The target was a DUF2384 domain-containing protein from Sphingomonadales.

Target sequence: MTTQTPDAATTPTPARTAPGRRFTPRNAVRLAPDAAERQGRVTRLAIEALGASAAILFLNSEHDGLSDRPLPLATASEDGLQSVLRLLEPAAA

Starting nanobody (VHH), numbered sequentially along the chain: QLQLVESGGGLVQAGGSMRLSCAASRNVDLIQAGWHRQAPGKQRELVAKIVDGTPNYADSVKGRFTISRDNTKNTVYLQMNSLKVEDTAVYYCAAIASSNFRFYWGQGTQVTVSS

Here is the predicted structure of the unmutated complex.
């Protein structure tokens, strides 16, 4: 399950293995663990930078320089996350 | 277009106090406003910021500096007390505009603390 799996976006059933129980019941919106971690990180950092109300608007709006809205972009890949974080940074280093 | 103008810098003896001001355009609401500083040979660092009314401080200035904001004037202040020689730097005002979520920077004001 952890062999680079999260971004492979494969949601395997836990197979017929002895761990027949899955800790990952299937909701339509359930995210792979790495994607969920990125979603949590971008959300927290946006709130820290913008406050809660502005963060929600920022994460779900289109911005110059991004290929998608920040939340789906950051959730999809580490590269996406880094591109969003650059918009939240006050100083280029 | 947003413009930020700092004022209030200068020379002060260690142990003294100084207040910086940063005036911003009233045509652009600010989501975040704050102060950064750059000492000689160092990278620019956050000193203090206000986000959604909540101040945050770098550990090196907690208890000595106070950031405040007058929303009716789009003005941000930094009250600096118990100044130390290591506080010597160029201080920059920075803010994020609500209209485009971009950072804007002032041109900086020098603060020099002499021993």
């Amino acid at each position: 399950m952890t062999t680079q799996t999260p971004d492979a976006a494969t949601t395997p059933t836990p197979a017929r293995t002895a761990p027949g129980r899955r800790f990952t019941p299937r909701n339509a919106v359930r995210l792979a663990p790495d994607a969920a971690e990125r979603q949590g990180r971008v959300t927290r950092l946006a709130i820290e930078a913008l406050g809660a109300s502005a963060a929600i608007l920022f994460l779900n709006s289109e911005h110059d320089g991004l290929s998608d809205r920040p939340l789906p972009l950051a959730t999809a890949s580490e590269d996406g996350l880094q591109s969003v974080l650059r918009l939240l940074e006050p100083a280029a280093a | 277009q947003l413009q930020l103008v700092e004022s209030g810098g200068g020379l002060v003896q260690a142990g003294g106090s100084m207040r910086l001001s940063c005036a911003a355009s009233r045509n652009v609401d600010l989501i975040q406003a704050g102060w950064h500083r750059q000492a000689p040979g160092k990278q620019r660092e956050l000193v203090a910021k206000i986000v959604d009314g909540t101040p945050n401080y770098a550990d090196s200035v907690k208890g000595r500096f106070t950031i405040s904001r007058d929303n009716t004037k789009n003005t941000v202040y930094l009250q600096m007390n118990s100044l130390k020689v290591e506080d010597t730097a160029v201080y920059y005002c920075a803010a994020i505009a609500s209209s485009n979520f971009r950072f804007y920077w002032g041109q900086g004001t020098q603060v020099t603390v002499s021993s």

All structures and binding outcomes reported here were computed, and none was measured.

Grafting Ser98→Leu onto the starting nanobody improved its predicted grip on the target. Ser98, in the binder's CDR3 loop, had made no steady contact, whereas the leucine grazed Ala54 and Leu57 on a target helix. The binder's nearby Phe101 also began to pack against target Ala54. The larger, nonpolar side chain plausibly extended a hydrophobic patch, and this variant became the incumbent, the best design so far and the base for further mutation.

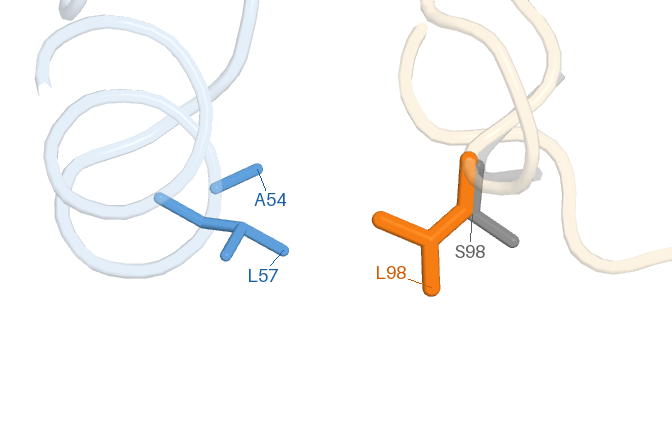
Ser98→Leu beside target Ala54 and Leu57, with the old side chain in gray, the new one in orange and target residues in blue. Here and below, any dashes link polar atoms that lie close in one sampled model; the text counts only contacts that most of the models share.

Carrying Phe101→Thr, the nanobody was probably a far weaker binder than the incumbent. The CDR3 phenylalanine had rested against target Leu50, Ala54, Leu57, Phe58 and His63, a largely hydrophobic surface. With threonine, no reliable binding pose emerged. A small, polar side chain presumably could not cover the area that the ring had buried, and the mutation was dropped.

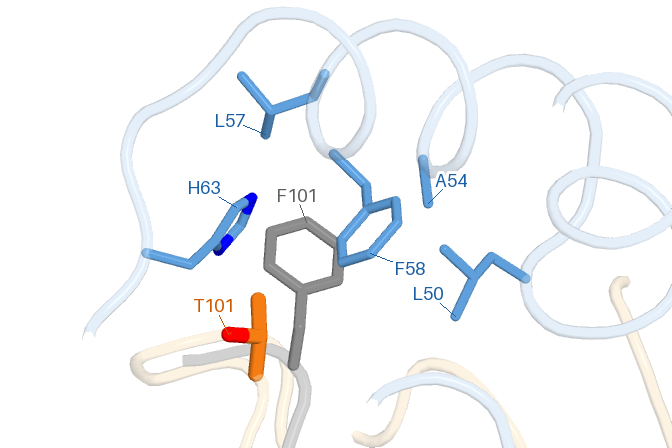
Phe101→Thr laid onto the earlier pose, with target Leu50, Ala54, Leu57, Phe58 and His63.

The Val51→Leu/Phe101→His/Phe103→Tyr variant was expected to bind much more weakly than the incumbent. Besides the Phe101 site, it altered CDR2 Val51, which had packed against target Ala49 and Leu50, and CDR3 Phe103, which had lain along target Leu88, Glu89 and Pro90. The variant could not be placed with confidence. Making both rings more polar may have been costly, but no single mutation could be blamed.

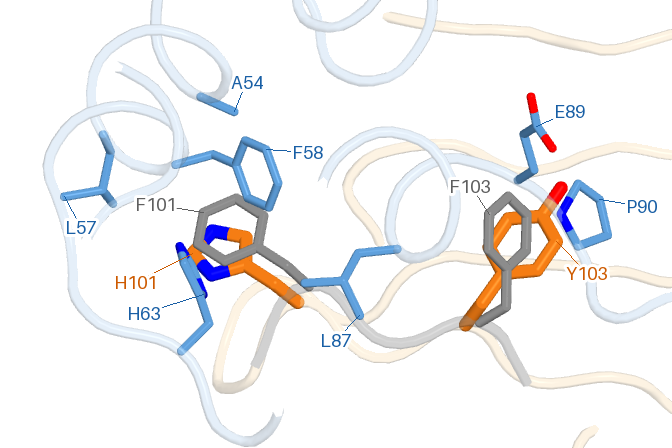
Phe101→His and Phe103→Tyr superimposed on the earlier pose, with target Ala54, Leu57, Phe58, His63, Leu87, Glu89 and Pro90.

As modelled, Phe101→Val rendered the binder far less sticky toward the target than the incumbent. The ring's contacts around target Leu57 and Phe58 gave way to an uncertain pose. Because valine is nonpolar yet fared as poorly as threonine, hydrophobicity alone appeared insufficient at this position.

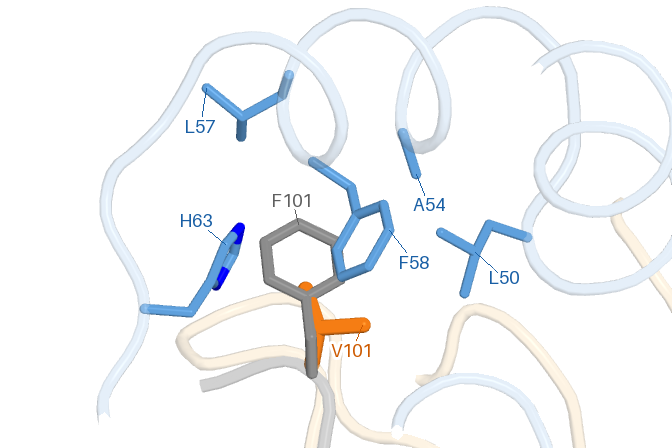
Phe101→Val overlaid on the earlier pose, with target Leu50, Ala54, Leu57, Phe58 and His63.

In silico, Asp52→Asn lowered affinity relative to the incumbent. The CDR2 aspartate had only brushed target Gly51 and Ala52, and the asparagine kept no steady contact. The two side chains are almost the same size, which pointed to a role for the charge or hydrogen-bonding pattern of the carboxylate, although such faint contacts did not establish one.

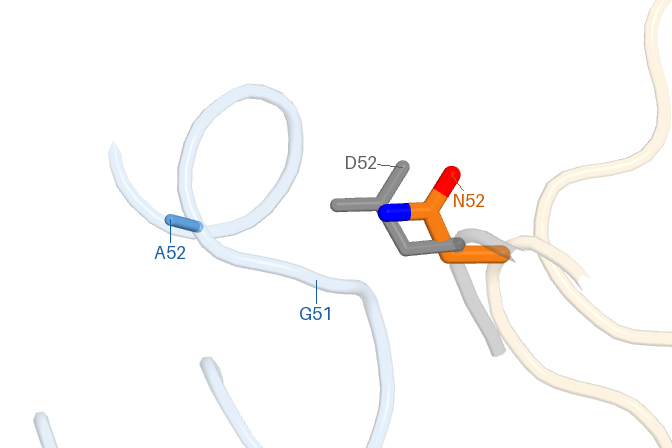
Asp52→Asn near target Gly51 and Ala52.

Bearing Ile96→Pro, the nanobody was predicted to bind far less readily than the incumbent. Ile96, in CDR3, had packed against target Leu50, and the proline variant had no dependable pose. Proline offers less nonpolar reach, lacks a backbone NH and restricts the chain, so it may have both uncovered Leu50 and distorted the base of the binder's loop.

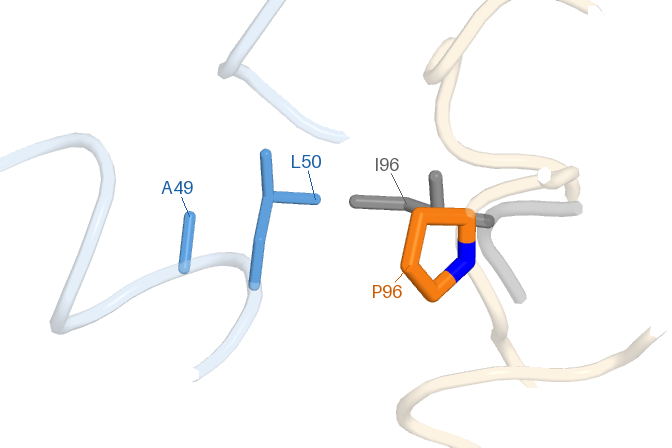
Ile96→Pro near target Ala49 and Leu50.

Introducing Phe103→Met into the incumbent greatly loosened its modelled grip. The phenylalanine had covered target Leu88, Glu89 and Pro90, where a helix runs out into a loop, but with methionine the complex was no longer well defined. A flexible chain, though still hydrophobic, seemed a poor substitute for a flat, rigid ring on this stretch.

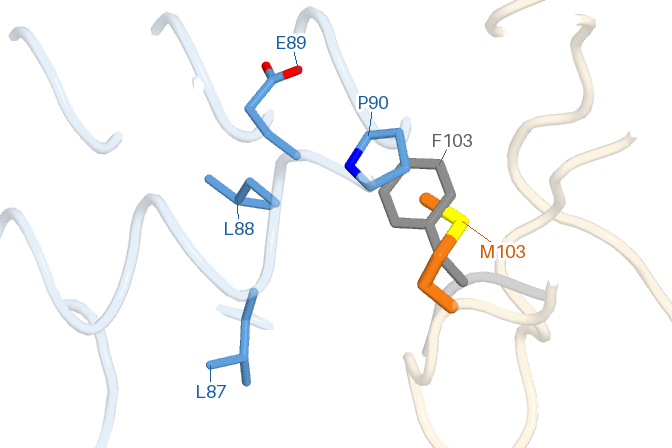
Phe103→Met beside target Leu87, Leu88, Glu89 and Pro90.

With Asp52→Ile, the nanobody was predicted to be a much weaker binder than the incumbent. The aspartate's light touch on target Gly51 and Ala52 was replaced by no trustworthy pose at all. The penalty exceeded that for asparagine, suggesting that this peripheral position preferred a polar side chain to a branched, nonpolar one. The contacts alone did not account for so large a loss.

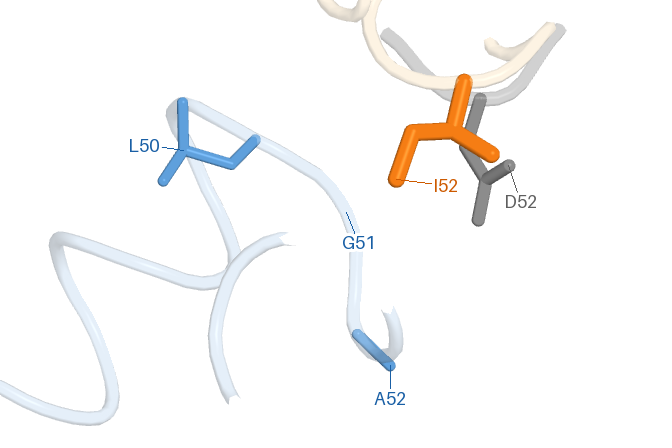
Asp52→Ile laid onto the earlier pose, with target Leu50, Gly51 and Ala52.

One would have expected the Val51→Ile/Asp52→Tyr/Phe101→His variant to bind far more weakly than the incumbent. It enlarged adjacent CDR2 residues that had faced the target from Ala49 to Ala52, and it put a smaller, more polar ring at the hydrophobic Phe101 site. No convincing complex resulted. Crowding at CDR2 and poorer burial at CDR3 were both possible, and their effects could not be separated.

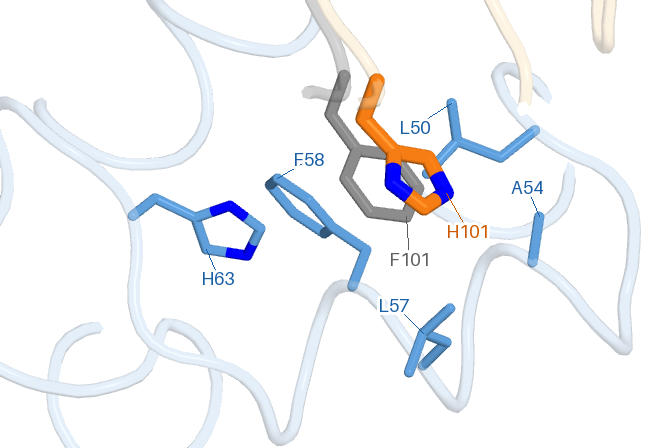
Phe101→His superimposed on the earlier pose, with target Leu50, Ala54, Leu57, Phe58 and His63.

In the calculations, Phe101→Met left the binder much less sticky than the incumbent. Methionine approaches phenylalanine in bulk and hydrophobicity, yet it did not support a reliable pose over target Leu50, Leu57 and Phe58. Taken with the threonine and valine results, this suggested that the surface called for a broad aromatic face.

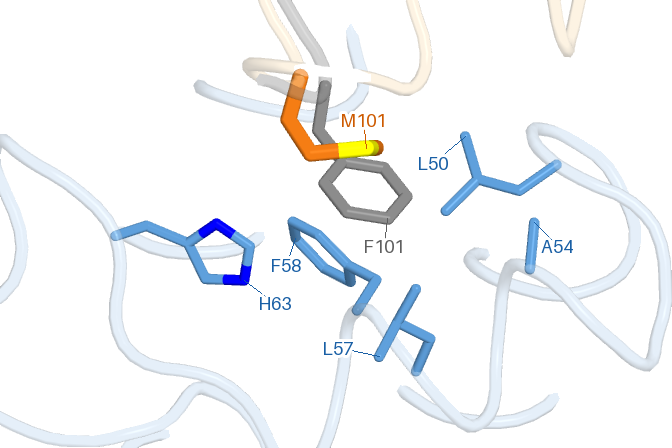
Phe101→Met overlaid on the earlier pose, with target Leu50, Ala54, Leu57, Phe58 and His63.

Arg102→Tyr lowered the computed affinity relative to the incumbent. The CDR3 arginine had no steady partner on the target, whereas the tyrosine formed a hydrogen bond to target Asp64, and the binder's framework Arg44 gained packing against target Ala93. These added contacts did not explain the decline. Arginine may have contributed through its charge or its influence on the loop, and it was retained.

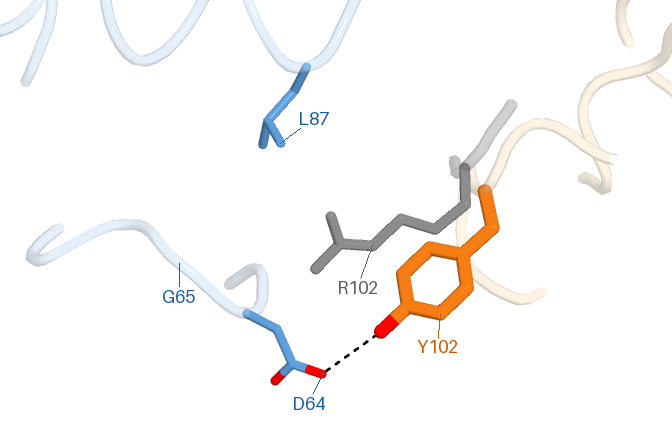
Arg102→Tyr near target Asp64, Gly65 and Leu87.

Once given Val51→Asn/Phe101→His/Phe103→Tyr, the nanobody was expected to bind much less readily than the incumbent. Each mutation added polarity to a packing residue: position 51 had met target Ala49 and Leu50, position 101 the patch around Leu57, and position 103 the stretch from Leu88 to Pro90. The pose became uncertain, consistent with the cost of burying polar groups, though the share of each mutation was unknown.

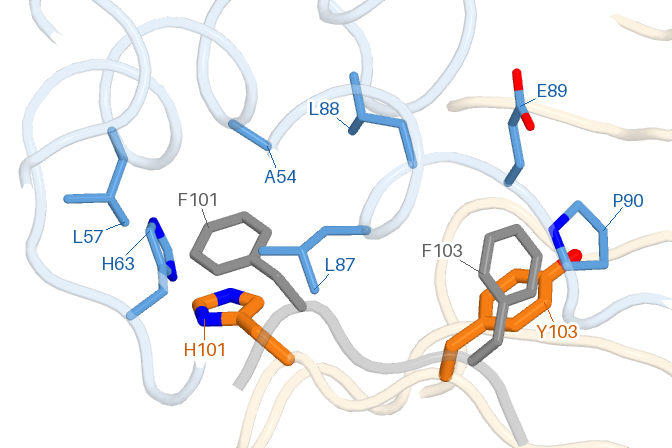
Phe101→His and Phe103→Tyr laid onto the earlier pose, with target Ala54, Leu57, His63, Leu87, Leu88, Glu89 and Pro90.

Grafting Ile31→Trp/Val51→Leu/Phe101→Ile onto the incumbent sharply loosened its predicted grip. Ile31, in CDR1, had packed against target Leu50 and Ala54, and the binder's Val51 and Phe101 had converged on the same leucine. All the replacements were hydrophobic, yet the variant found no secure placement. Shape around target Leu50 therefore seemed to matter, although losing the Phe101 ring might have been enough by itself.

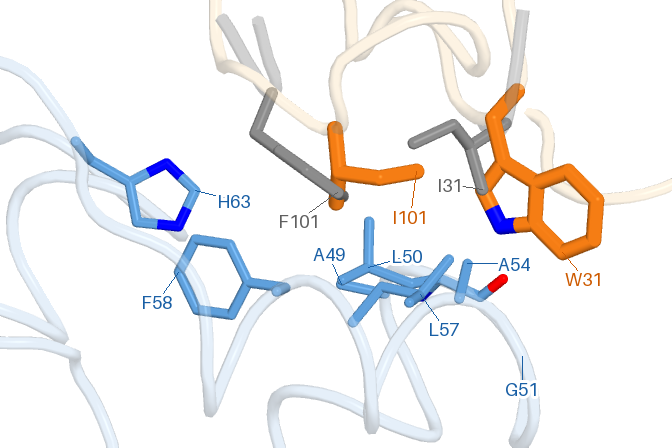
Ile31→Trp and Phe101→Ile with target Ala49, Leu50, Gly51, Ala54, Leu57, Phe58 and His63.

Carrying Lys49→His, the nanobody was predicted to be a weaker binder than the incumbent. The CDR2 lysine had made glancing contact with target Glu48, and the histidine variant could not be positioned reliably. Histidine is shorter and mostly uncharged, so it may have forfeited a loose attraction to the glutamate.

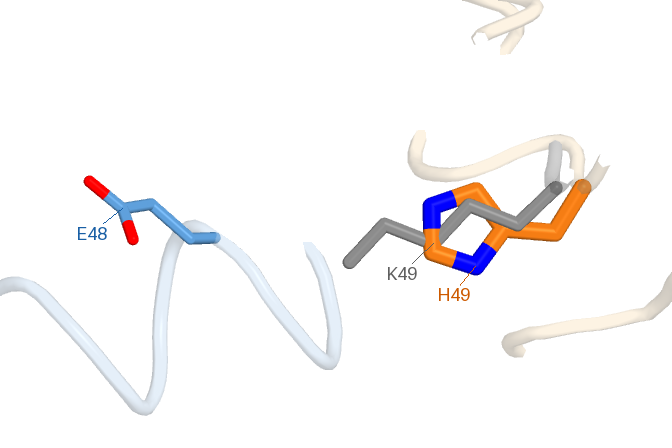
Lys49→His beside target Glu48.

Compared with the incumbent, the Val51→Trp/Arg102→Gln/Phe103→Leu variant was expected to bind far more weakly. It placed a bulky ring where valine had fitted against target Ala49 and Leu50, removed a charge that had no steady partner, and took away the ring lying along target Leu88 to Pro90. No credible pose was obtained, and any of these changes could have contributed.

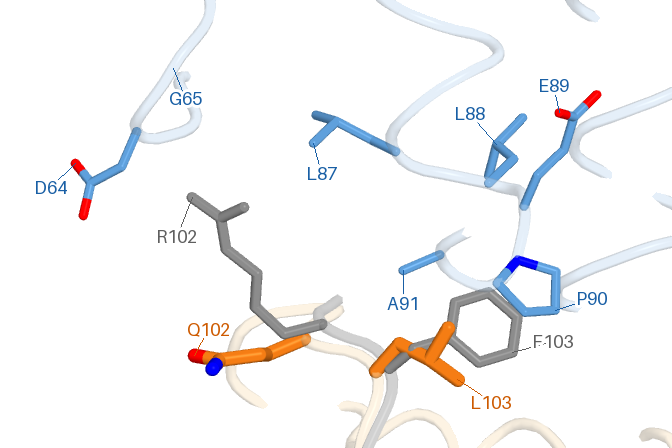
Arg102→Gln and Phe103→Leu superimposed on the earlier pose, with target Asp64, Gly65, Leu87, Leu88, Glu89, Pro90 and Ala91.

In the model, Arg102→Pro made the binder far less sticky than the incumbent. Although the arginine had no steady target contact to lose, the bound arrangement became doubtful. Position 102 lies between the binder's Phe101 and Phe103, so a proline there probably disturbed the backbone that presented both rings.

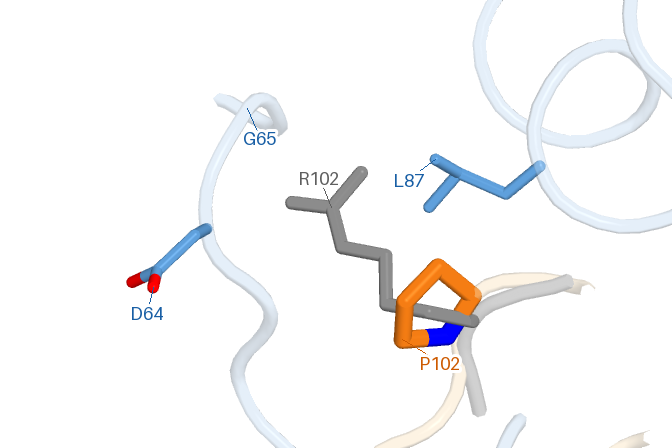
Arg102→Pro overlaid on the earlier pose, with target Asp64, Gly65 and Leu87.

In silico, Phe103→Trp raised affinity far above that of the incumbent. Tryptophan preserved the packing against target Leu88, Glu89 and Pro90 and added hydrogen bonds to the backbone of target Leu87 and Glu89, while the binder's Phe101 lost its contact with target Ala54. Helix ends often leave backbone carbonyls exposed, so an indole, which combines a wide aromatic face with an NH donor, plausibly suited this site. The variant became the incumbent, carrying Trp103 alongside Leu98.

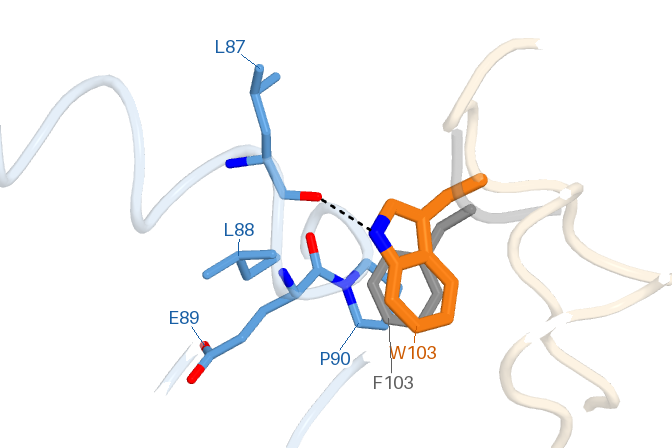
Phe103→Trp beside target Leu87, Leu88, Glu89 and Pro90.

With Ile31→Pro/Ala33→Met/Ser99→Glu added, the nanobody was predicted to bind more readily than the new incumbent. Pro31 packed against target Leu50 and Ala54, as isoleucine had, and neither position 33 in CDR1 nor position 99 in CDR3 made steady contact before or after. Elsewhere, the binder's framework His36 settled against target Pro90, and its Leu98 now packed against target Ala54. The benefit may thus have been indirect, through adjusted loop seating, and could not be assigned to one mutation. All three were kept.

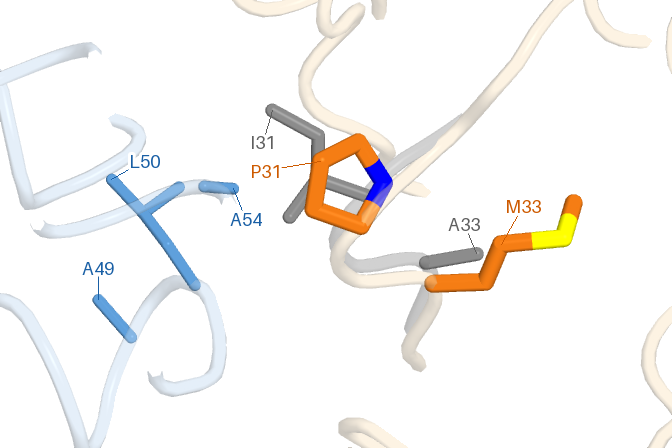
Ile31→Pro and Ala33→Met near target Ala49, Leu50 and Ala54.

The best design overall was therefore Ile31→Pro/Ala33→Met/Ser98→Leu/Ser99→Glu/Phe103→Trp. It was predicted to bind far better than the starting nanobody, and its interface was modelled with confidence.

Final sequence: QLQLVESGGGLVQAGGSMRLSCAASRNVDLPQMGWHRQAPGKQRELVAKIVDGTPNYADSVKGRFTISRDNTKNTVYLQMNSLKVEDTAVYYCAAIALENFRWYWGQGTQVTVSS

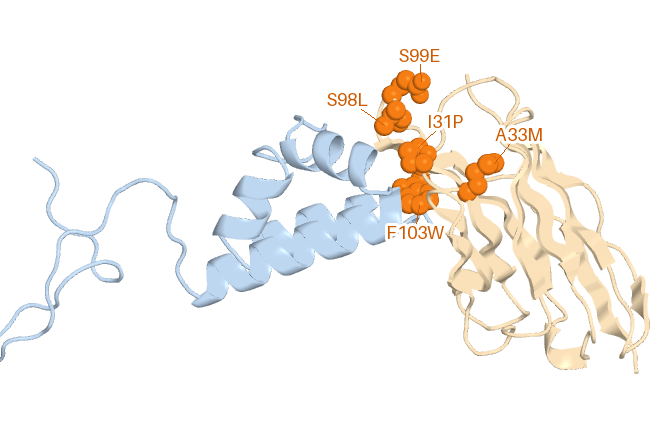
The whole final complex, with the target in pale blue, the binder in pale orange and side chains that differ from the start as orange spheres.

The predictions favored a binder that covered two regions of this target. The first was the largely hydrophobic surface formed by target Ala49, Leu50, Ala54, Leu57, Phe58 and His63. It was best served by phenylalanine at binder position 101, supported by aliphatic Val51, Ile96 and Leu98 and a compact nonpolar residue at position 31, with Gln32 hydrogen-bonding to the backbone of target Ala49. The second ran from target Leu87 to Ala91 and favored a large aromatic side chain able to donate a hydrogen bond. Tryptophan at binder position 103 gave the largest predicted gain, while framework His36 and Trp105 packed against target Pro90 and Trp105 bonded to the backbone of target Ala91.

Around these regions, the predictions favored keeping the binder's charged Lys49, Asp52 and Arg102, despite their faint or absent contacts. They disfavored nonaromatic side chains at binder positions 101 and 103 and proline at positions 96 and 102. Histidine at 101, tyrosine at 103, tryptophan at 31 and replacements for Val51 appeared only in unfavorable combinations, so they warranted caution, but their individual effects remained unresolved.